# Substitutions in a minibinder modeled against PqqD

The target was coenzyme PQQ synthesis protein D (PqqD) from Eubacteriales.

Target sequence: MIRARDGFVMQKMLDEYMIIATGENADHFRKIIQTNETGAFYWGMIEKGTTFEKLIAVSMERYVDLDEPTARQDIGEFLESISPAIETIQ

Starting binder sequence: SINVNIQFTFYVDDDAKLSVKVKARDLDDPDAELKIAVKVIPGPNNVFTVLTKVKLPDGDSVVVLLQVKVVEDDDGKYKAVAELLDVEDREN

Structure prediction before any mutation:
Amino acid sequence: MIRARDGFVMQKMLDEYMIIATGENADHFRKIIQTNETGAFYWGMIEKGTTFEKLIAVSMERYVDLDEPTARQDIGEFLESISPAIETIQ
Amino acid sequence: SINVNIQFTFYVDDDAKLSVKVKARDLDDPDAELKIAVKVIPGPNNVFTVLTKVKLPDGDSVVVLLQVKVVEDDDGKYKAVAELLDVEDREN
């Protein structure tokens, strides 16, 4: 299961979305992760806990003409870009 | 190249609640109308996160991340102590 780490939050700032560390997490991660509306959609699932395969399946339902290899690559790249803000648990 | 002056003013009430006012000016075009978003996120032990985005008319932007600790001085009054965590320029 993939989920958001405690103290990592997404904020909408005008025309874009940002993930930041709050509280004590800012001692370990001081950067701003900038993303878009698609990333915010994935973050909504990640906050609740999800899986890589669930993200792919839901993305293909949401985006017409998105094929599985492309969705897998895009979501993999997104998860890497936000890796400080997420954790994998059994 | 982004040349923006951003001024933060911190207010702390008697309950250690932080409020923030932000003013911004494009030093290369002081008459430009800027868009500003500010989020103040409370945390444990009166440690606040302040996220600010300033957007210029041409689409360039600056994002500033501050950590603001509200501490009690010797007189029992609260004050804000700010630390810059990150500044990111984004060119259109």
């Amino acid at each position: 299961m993939i989920r958001a780490r405690d103290g990592f939050v997404m904020q909408k700032m005008l025309d874009e979305y940002m993930i930041i560390a709050t509280g004590e997490n800012a001692d370990h991660f001081r950067k701003i992760i900038q993303t878009n509306e698609t990333g915010a959609f994935y973050w909504g699932m990640i906050e609740k806990g999800t899986t890589f395969e669930k993200l792919i399946a839901v993305s293909m339902e949401r985006y017409v003409d998105l094929d599985e290899p492309t969705a897998r690559q895009d979501i993999g790249e997104f998860l890497e870009s936000i890796s400080p803000a997420i954790e994998t648990i059994q | 190249s982004i040349n923006v002056n951003i001024q933060f003013t911190f207010y702390v009430d008697d309950d250690a609640k932080l409020s923030v006012k932000v003013k911004a000016r494009d030093l290369d075009d002081p008459d430009a109308e800027l868009k500003i978003a500010v989020k103040v996120i409370p945390g444990p032990n009166n440690v606040f996160t302040v996220l600010t985005k300033v957007k210029l008319p041409d689409g360039d932007s600056v994002v500033v991340l501050l950590q603001v600790k509200v501490v009690e001085d010797d007189d029992g009054k609260y004050k804000a102590v700010a630390e810059l965590l990150d500044v990111e320029d984004r060119e259109n």

All structures and effects on binding were computed, and none was tested experimentally.

## 1. D86E

D86E, in binder strand 6, was predicted to strengthen binding relative to the starting design. The aspartate had only grazed target R30, K31 and I32, whereas the glutamate formed a salt bridge with K31 and rested against I32, probably because its extra methylene extended its reach. Binder T49 also gained a hydrogen bond to the target G23 backbone. This mutant became the template, the best design so far and the basis for further substitutions.

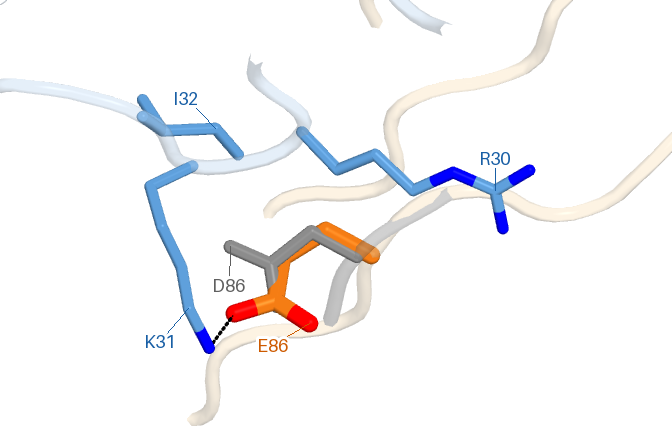
D86E beside target R30, K31 and I32, with the old side chain in gray, the new one in orange and target residues in blue. Throughout, dashed lines are the polar contacts of just the one model drawn; the text follows the consensus of the predictions, so the two can differ.

## 2. E91Y

The loop substitution E91Y left predicted binding essentially unchanged. Neither side chain made persistent contact with the target, so the aromatic ring apparently had nothing to engage. The template was retained.

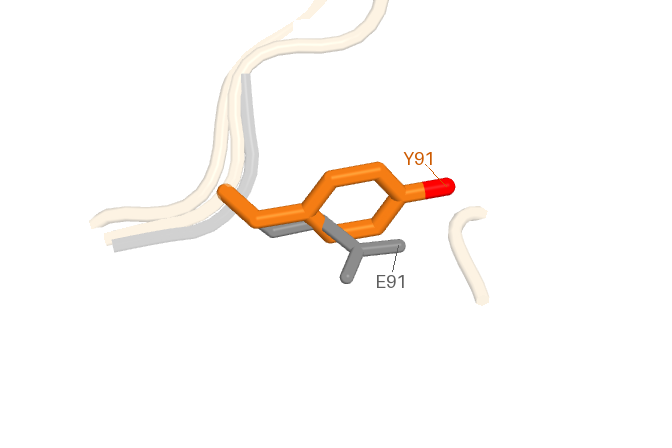
E91Y, with no target residue near enough to be drawn.

## 3. Q67R

Q67R, in strand 5, was predicted to have little effect on binding. Arginine preserved the glutamine's hydrogen bond to the target G23 backbone and added a salt bridge with target D27. However, binder V47 and T49 lost their contacts with G23, which may have offset the new charge pair. The template kept Q67.

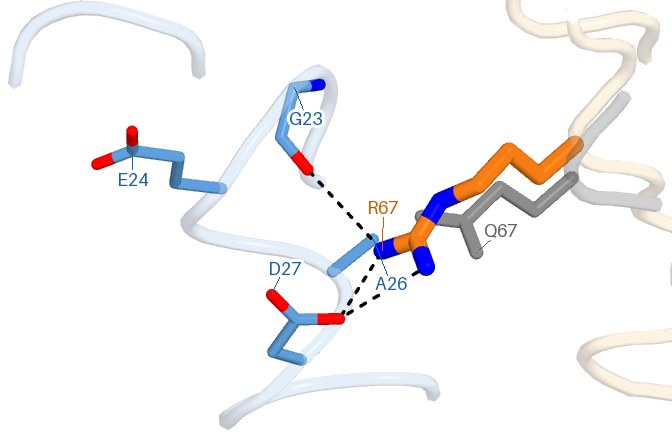
Q67R with target G23, E24, A26 and D27.

## 4. K55Q

Predicted binding was about the same with K55Q, in strand 4. The lysine had lain against target D15 and formed a salt bridge with it; the neutral glutamine hydrogen-bonded to D15 and touched target L14. A polar partner thus seemed sufficient for this aspartate. The substitution was not adopted.

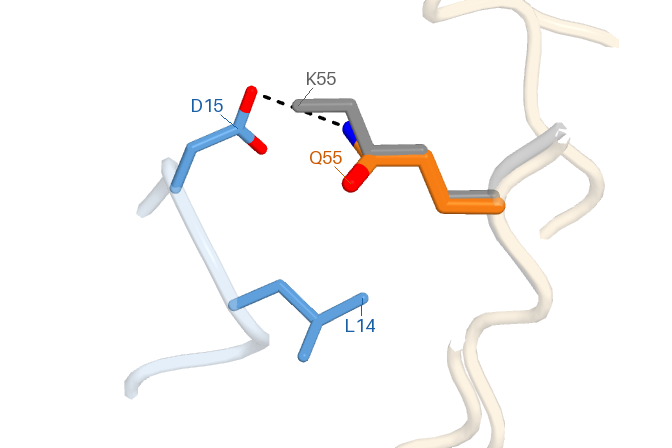
K55Q with target L14 and D15.

## 5. K39A+L51G+K53R+R90I

The mutant K39A+L51G+K53R+R90I was predicted to weaken binding greatly. Binder L51, in strand 4, had nestled against target Q11, M13, M18 and I20, but glycine only brushed M13. A39 kept target Q11 and lost M13, while I90 still touched target Q34 but gave up the hydrogen bond to it and the salt bridge with E16. R53 retained the salt bridges to target D15 and E16 and also reached M18 and the M13 backbone.

Stripping the leucine from a hydrophobic patch was a plausible cause, although no substitution here was tested alone. The template was unchanged.

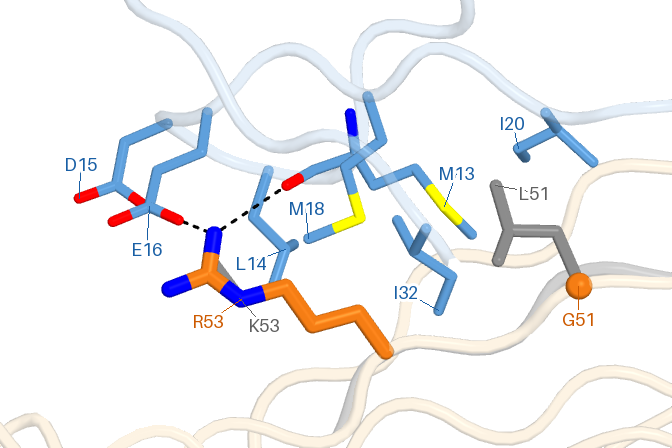
K53R and L51G with target M13, L14, D15, E16, M18, I20 and I32.

## 6. K39R

K39R, in strand 3, neither strengthened nor weakened predicted binding appreciably. Like lysine, arginine lay along target Q11 and M13, and it added a hydrogen bond to the K12 backbone. Binder T49 meanwhile lost its hydrogen bond to target G23, possibly canceling the gain. The template kept K39.

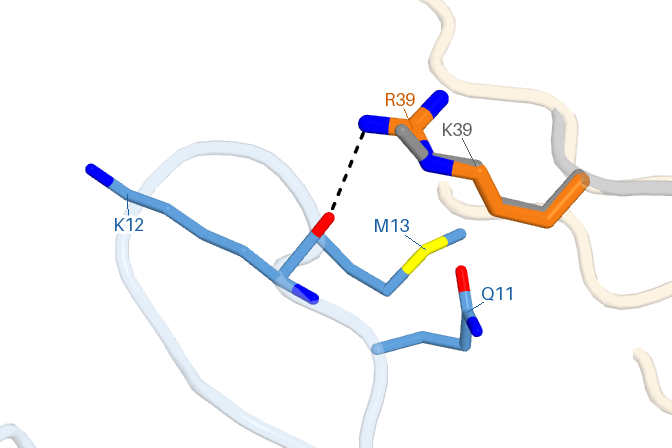
K39R with target Q11, K12 and M13.

## 7. N5E

No real change in binding was predicted for N5E, in strand 1. Neither the asparagine nor the glutamate engaged the target consistently, which likely left the added charge without a partner there. The mutant was set aside.

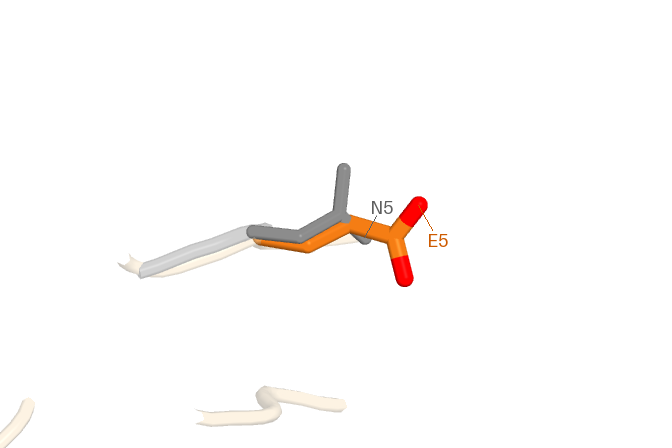
N5E, with no target residue within drawing range.

## 8. R90Y

R90Y, in strand 6, was predicted to bind about as well as the template. Tyrosine stayed against target Q34 but lacked the arginine's hydrogen bond to it and salt bridge with target E16. Binder K53 gained a hydrogen bond to the target M13 backbone while packing less closely with E16. The polar contacts of R90 therefore appeared dispensable in this setting, though the template retained it.

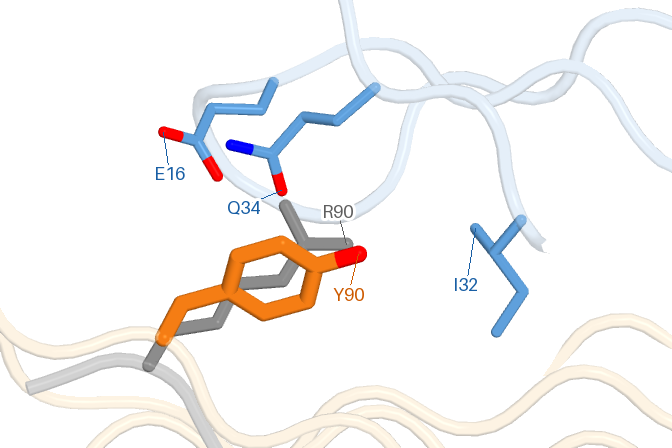
R90Y with target E16, I32 and Q34.

## 9. K53Y

Introducing K53Y into strand 4 made little difference to predicted binding. Tyrosine maintained the lysine's packing with target M13, L14 and E16, extended it to M18 and hydrogen-bonded to D15. The lysine's salt bridges to D15 and E16 disappeared, as did that between binder R90 and target E16. Broader packing may have compensated for the lost charge pairs. K53 stayed in the template.

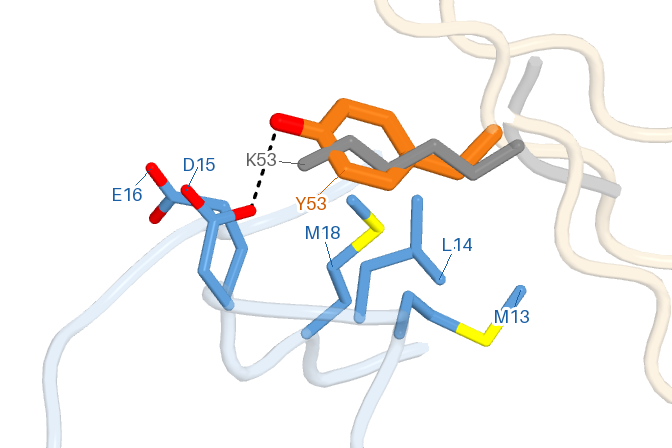
K53Y with target M13, L14, D15, E16 and M18.

## 10. V47L+K53F+K55Y+R90Y

Together, V47L+K53F+K55Y+R90Y sharply weakened predicted binding. No reliable binding arrangement emerged, so new contacts could not be assigned. In the template, binder V47 had touched target G23, and K53, K55 and R90 had supplied the salt bridges to target D15 and E16.

Each of those basic residues had been individually replaceable, albeit with different side chains at 53 and 55. Removing them all may have left the acidic pair poorly complemented, but crowding by the larger replacements was also possible. The mutant was discarded.

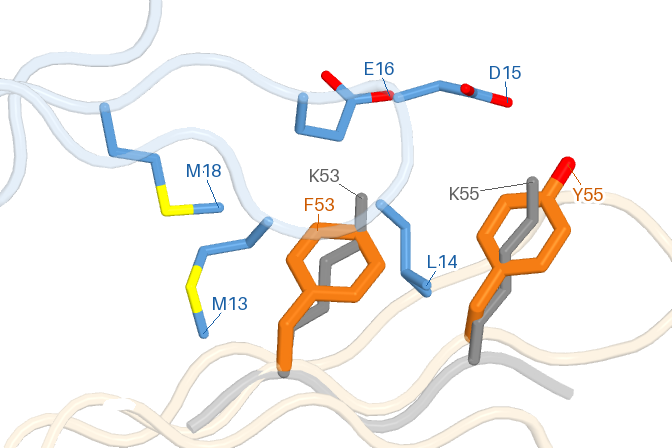
K53F and K55Y with target M13, L14, D15, E16 and M18.

## 11. K39R+K55Q+Q67R+L85I

The combination K39R+K55Q+Q67R+L85I was predicted to strengthen binding. As in the single mutants, binder R39 hydrogen-bonded to the target K12 backbone, Q55 traded a salt bridge for a hydrogen bond to D15 and contact with L14, and R67 paired with D27. R67 also lay near the like charge of target R30. In strand 6, I85 touched target A26 as well as R30, which the leucine had already contacted, and binder L84 regained a backbone hydrogen bond to R30 seen in the starting design.

K39R, K55Q and Q67R had each been neutral alone, and L85I was never isolated, so the gain could have come from L85I or from accumulated small effects. This mutant became the template.

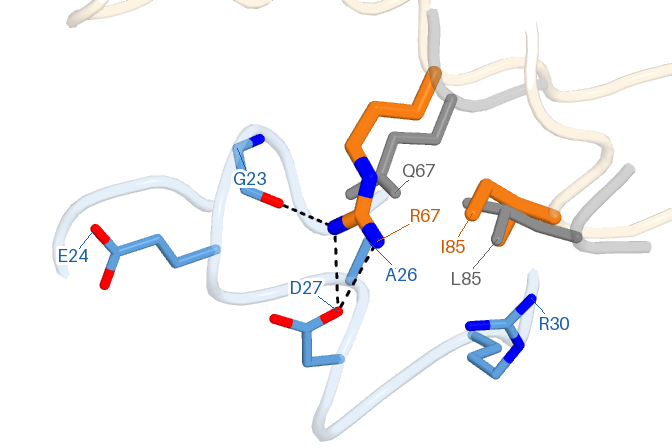
Q67R and L85I with target G23, E24, A26, D27 and R30.

## 12. K23E

With K23E, in strand 2, predicted binding remained level with the new template. Binder position 23 had no lasting target contact in either form, which probably explained why a charge reversal mattered so little. It was not carried forward.

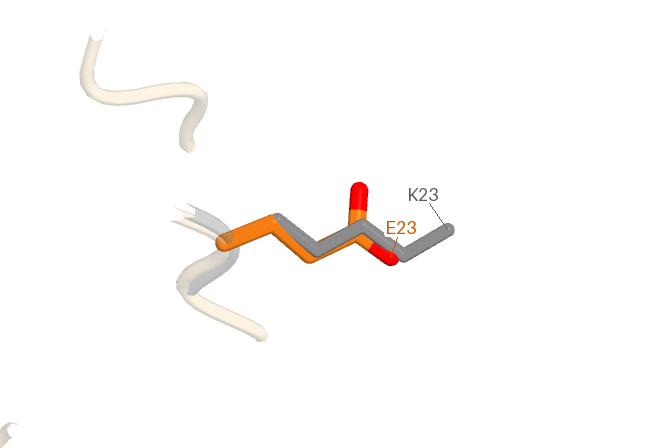
K23E, with no target residue close enough to appear.

## 13. V38T

V38T, in strand 3, was predicted to be neutral for binding. Valine and the similarly shaped threonine both only skimmed target M13, and the hydroxyl found no target partner. The template was retained.

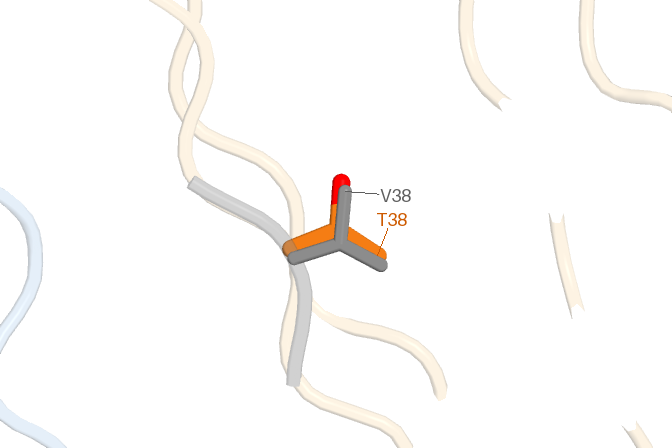
V38T, with no target residue sufficiently close to be shown.

## 14. L51F

L51F, in strand 4, was predicted to weaken binding substantially. Phenylalanine kept the leucine's contacts with target Q11, M13, M18 and I20 and also reached I32. However, binder L65 lost its packing with I20 and I32, and binder L84 lost its backbone hydrogen bond to target R30.

New contacts from binder K53 to the target M13 backbone and from R90 to M18 did not compensate. The rigid ring probably fitted this patch less well than leucine and wedged neighboring binder residues away from the target. The template kept L51.

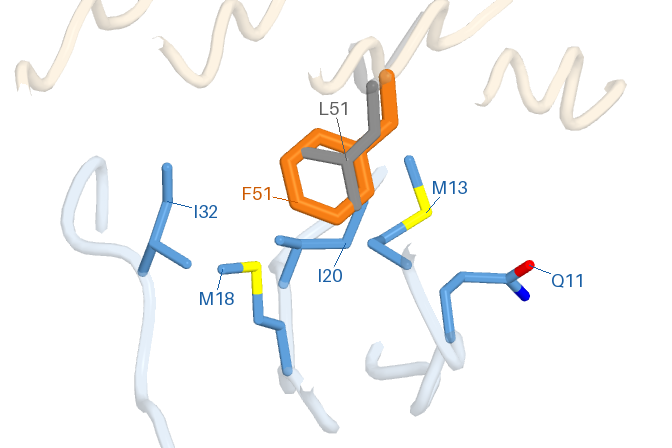
L51F with target Q11, M13, M18, I20 and I32.

## 15. T49I+L51N+R67V+E88D

A large loss of binding was predicted for T49I+L51N+R67V+E88D. The binder settled in a different pose. Its position 49 moved from target T22 to I20 and I32, and N51 left the hydrophobic patch to hydrogen-bond with the target A26 backbone. V67 lay against target Q11, M13 and M18, far from the arginine's partners G23 and D27, while position 88 went from grazing target I32 and Q34 to grazing G23 and E24.

A polar side chain at 51 may have destabilized the original arrangement, but its effect could not be separated from the others. The mutant was not adopted.

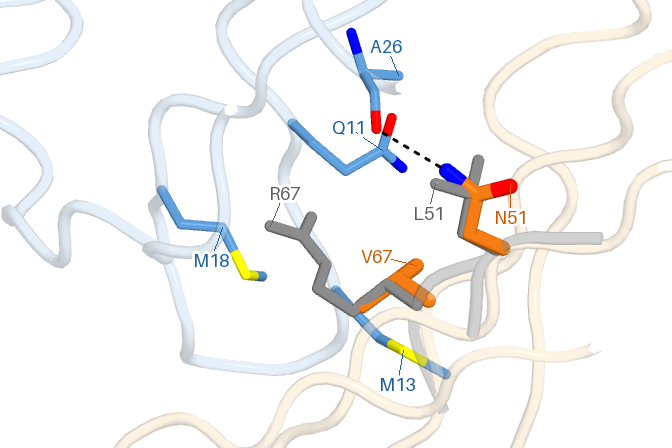
R67V and L51N with target Q11, M13, M18 and A26, with the old binder superimposed on the new pose.

## 16. K35W+L51Y+T52M+I85D

K35W+L51Y+T52M+I85D also weakened predicted binding severely. The complex could not be modeled with confidence, leaving no contacts to explain the result. Previously, binder K35 had touched target L14, T52 had skimmed M13, L51 had covered the patch around M18, and I85 had rested against A26 and R30. Another ring at 51 was a reasonable suspect given L51F, though any of the substitutions could have contributed. The template stood.

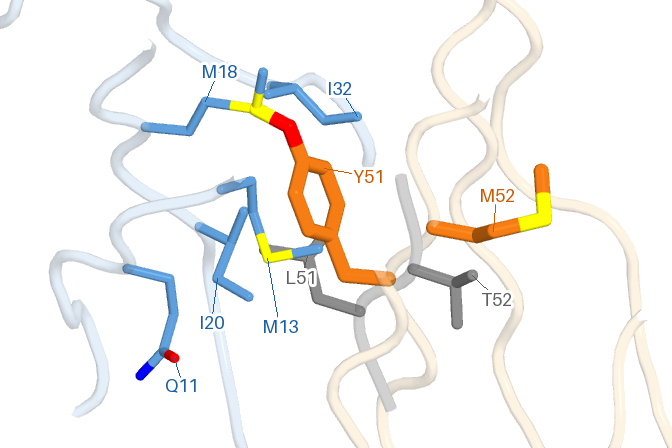
L51Y and T52M with target Q11, M13, M18, I20 and I32.

## Final design

The best design was mutant 11, carrying K39R+K55Q+Q67R+L85I+D86E relative to the start. It was predicted to bind more strongly than the starting design, with a confidently modeled interface.

Final binder sequence: SINVNIQFTFYVDDDAKLSVKVKARDLDDPDAELKIAVRVIPGPNNVFTVLTKVQLPDGDSVVVLLRVKVVEDDDGKYKAVAELIEVEDREN

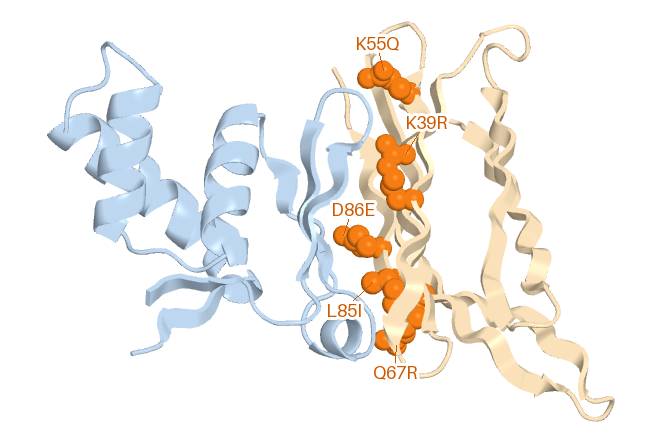
The final complex, with the target in pale blue, the binder in pale orange and side chains differing from the start as orange spheres.

## What the predictions favored

The predictions favored aliphatic side chains over the hydrophobic surface formed by target M13, M18, I20 and I32, covered by binder L51, V63 and L65. Leucine at 51 appeared especially important: every mutant replacing it fared much worse, although only phenylalanine was tested alone.

Around this center, the favored design placed long polar side chains: R39 at the target K12 backbone, R67 at G23 and D27, and K53, Q55 and R90 at D15 and E16. Isoleucine at binder 85 met target A26 and R30, beside the L84 backbone hydrogen bond. Glutamate at binder 86 was the only substitution to improve predicted binding alone; its contact with target I32 persisted in the final model, whereas its K31 salt bridge did not.

Substitutions at peripheral binder positions 5, 23, 38 and 91 offered no predicted benefit, and an added salt bridge or hydrogen bond did not guarantee one. The predictions argued against an aromatic ring at 51 and, less directly, against a tiny or polar residue there or the simultaneous removal of all positive charge facing target D15 and E16.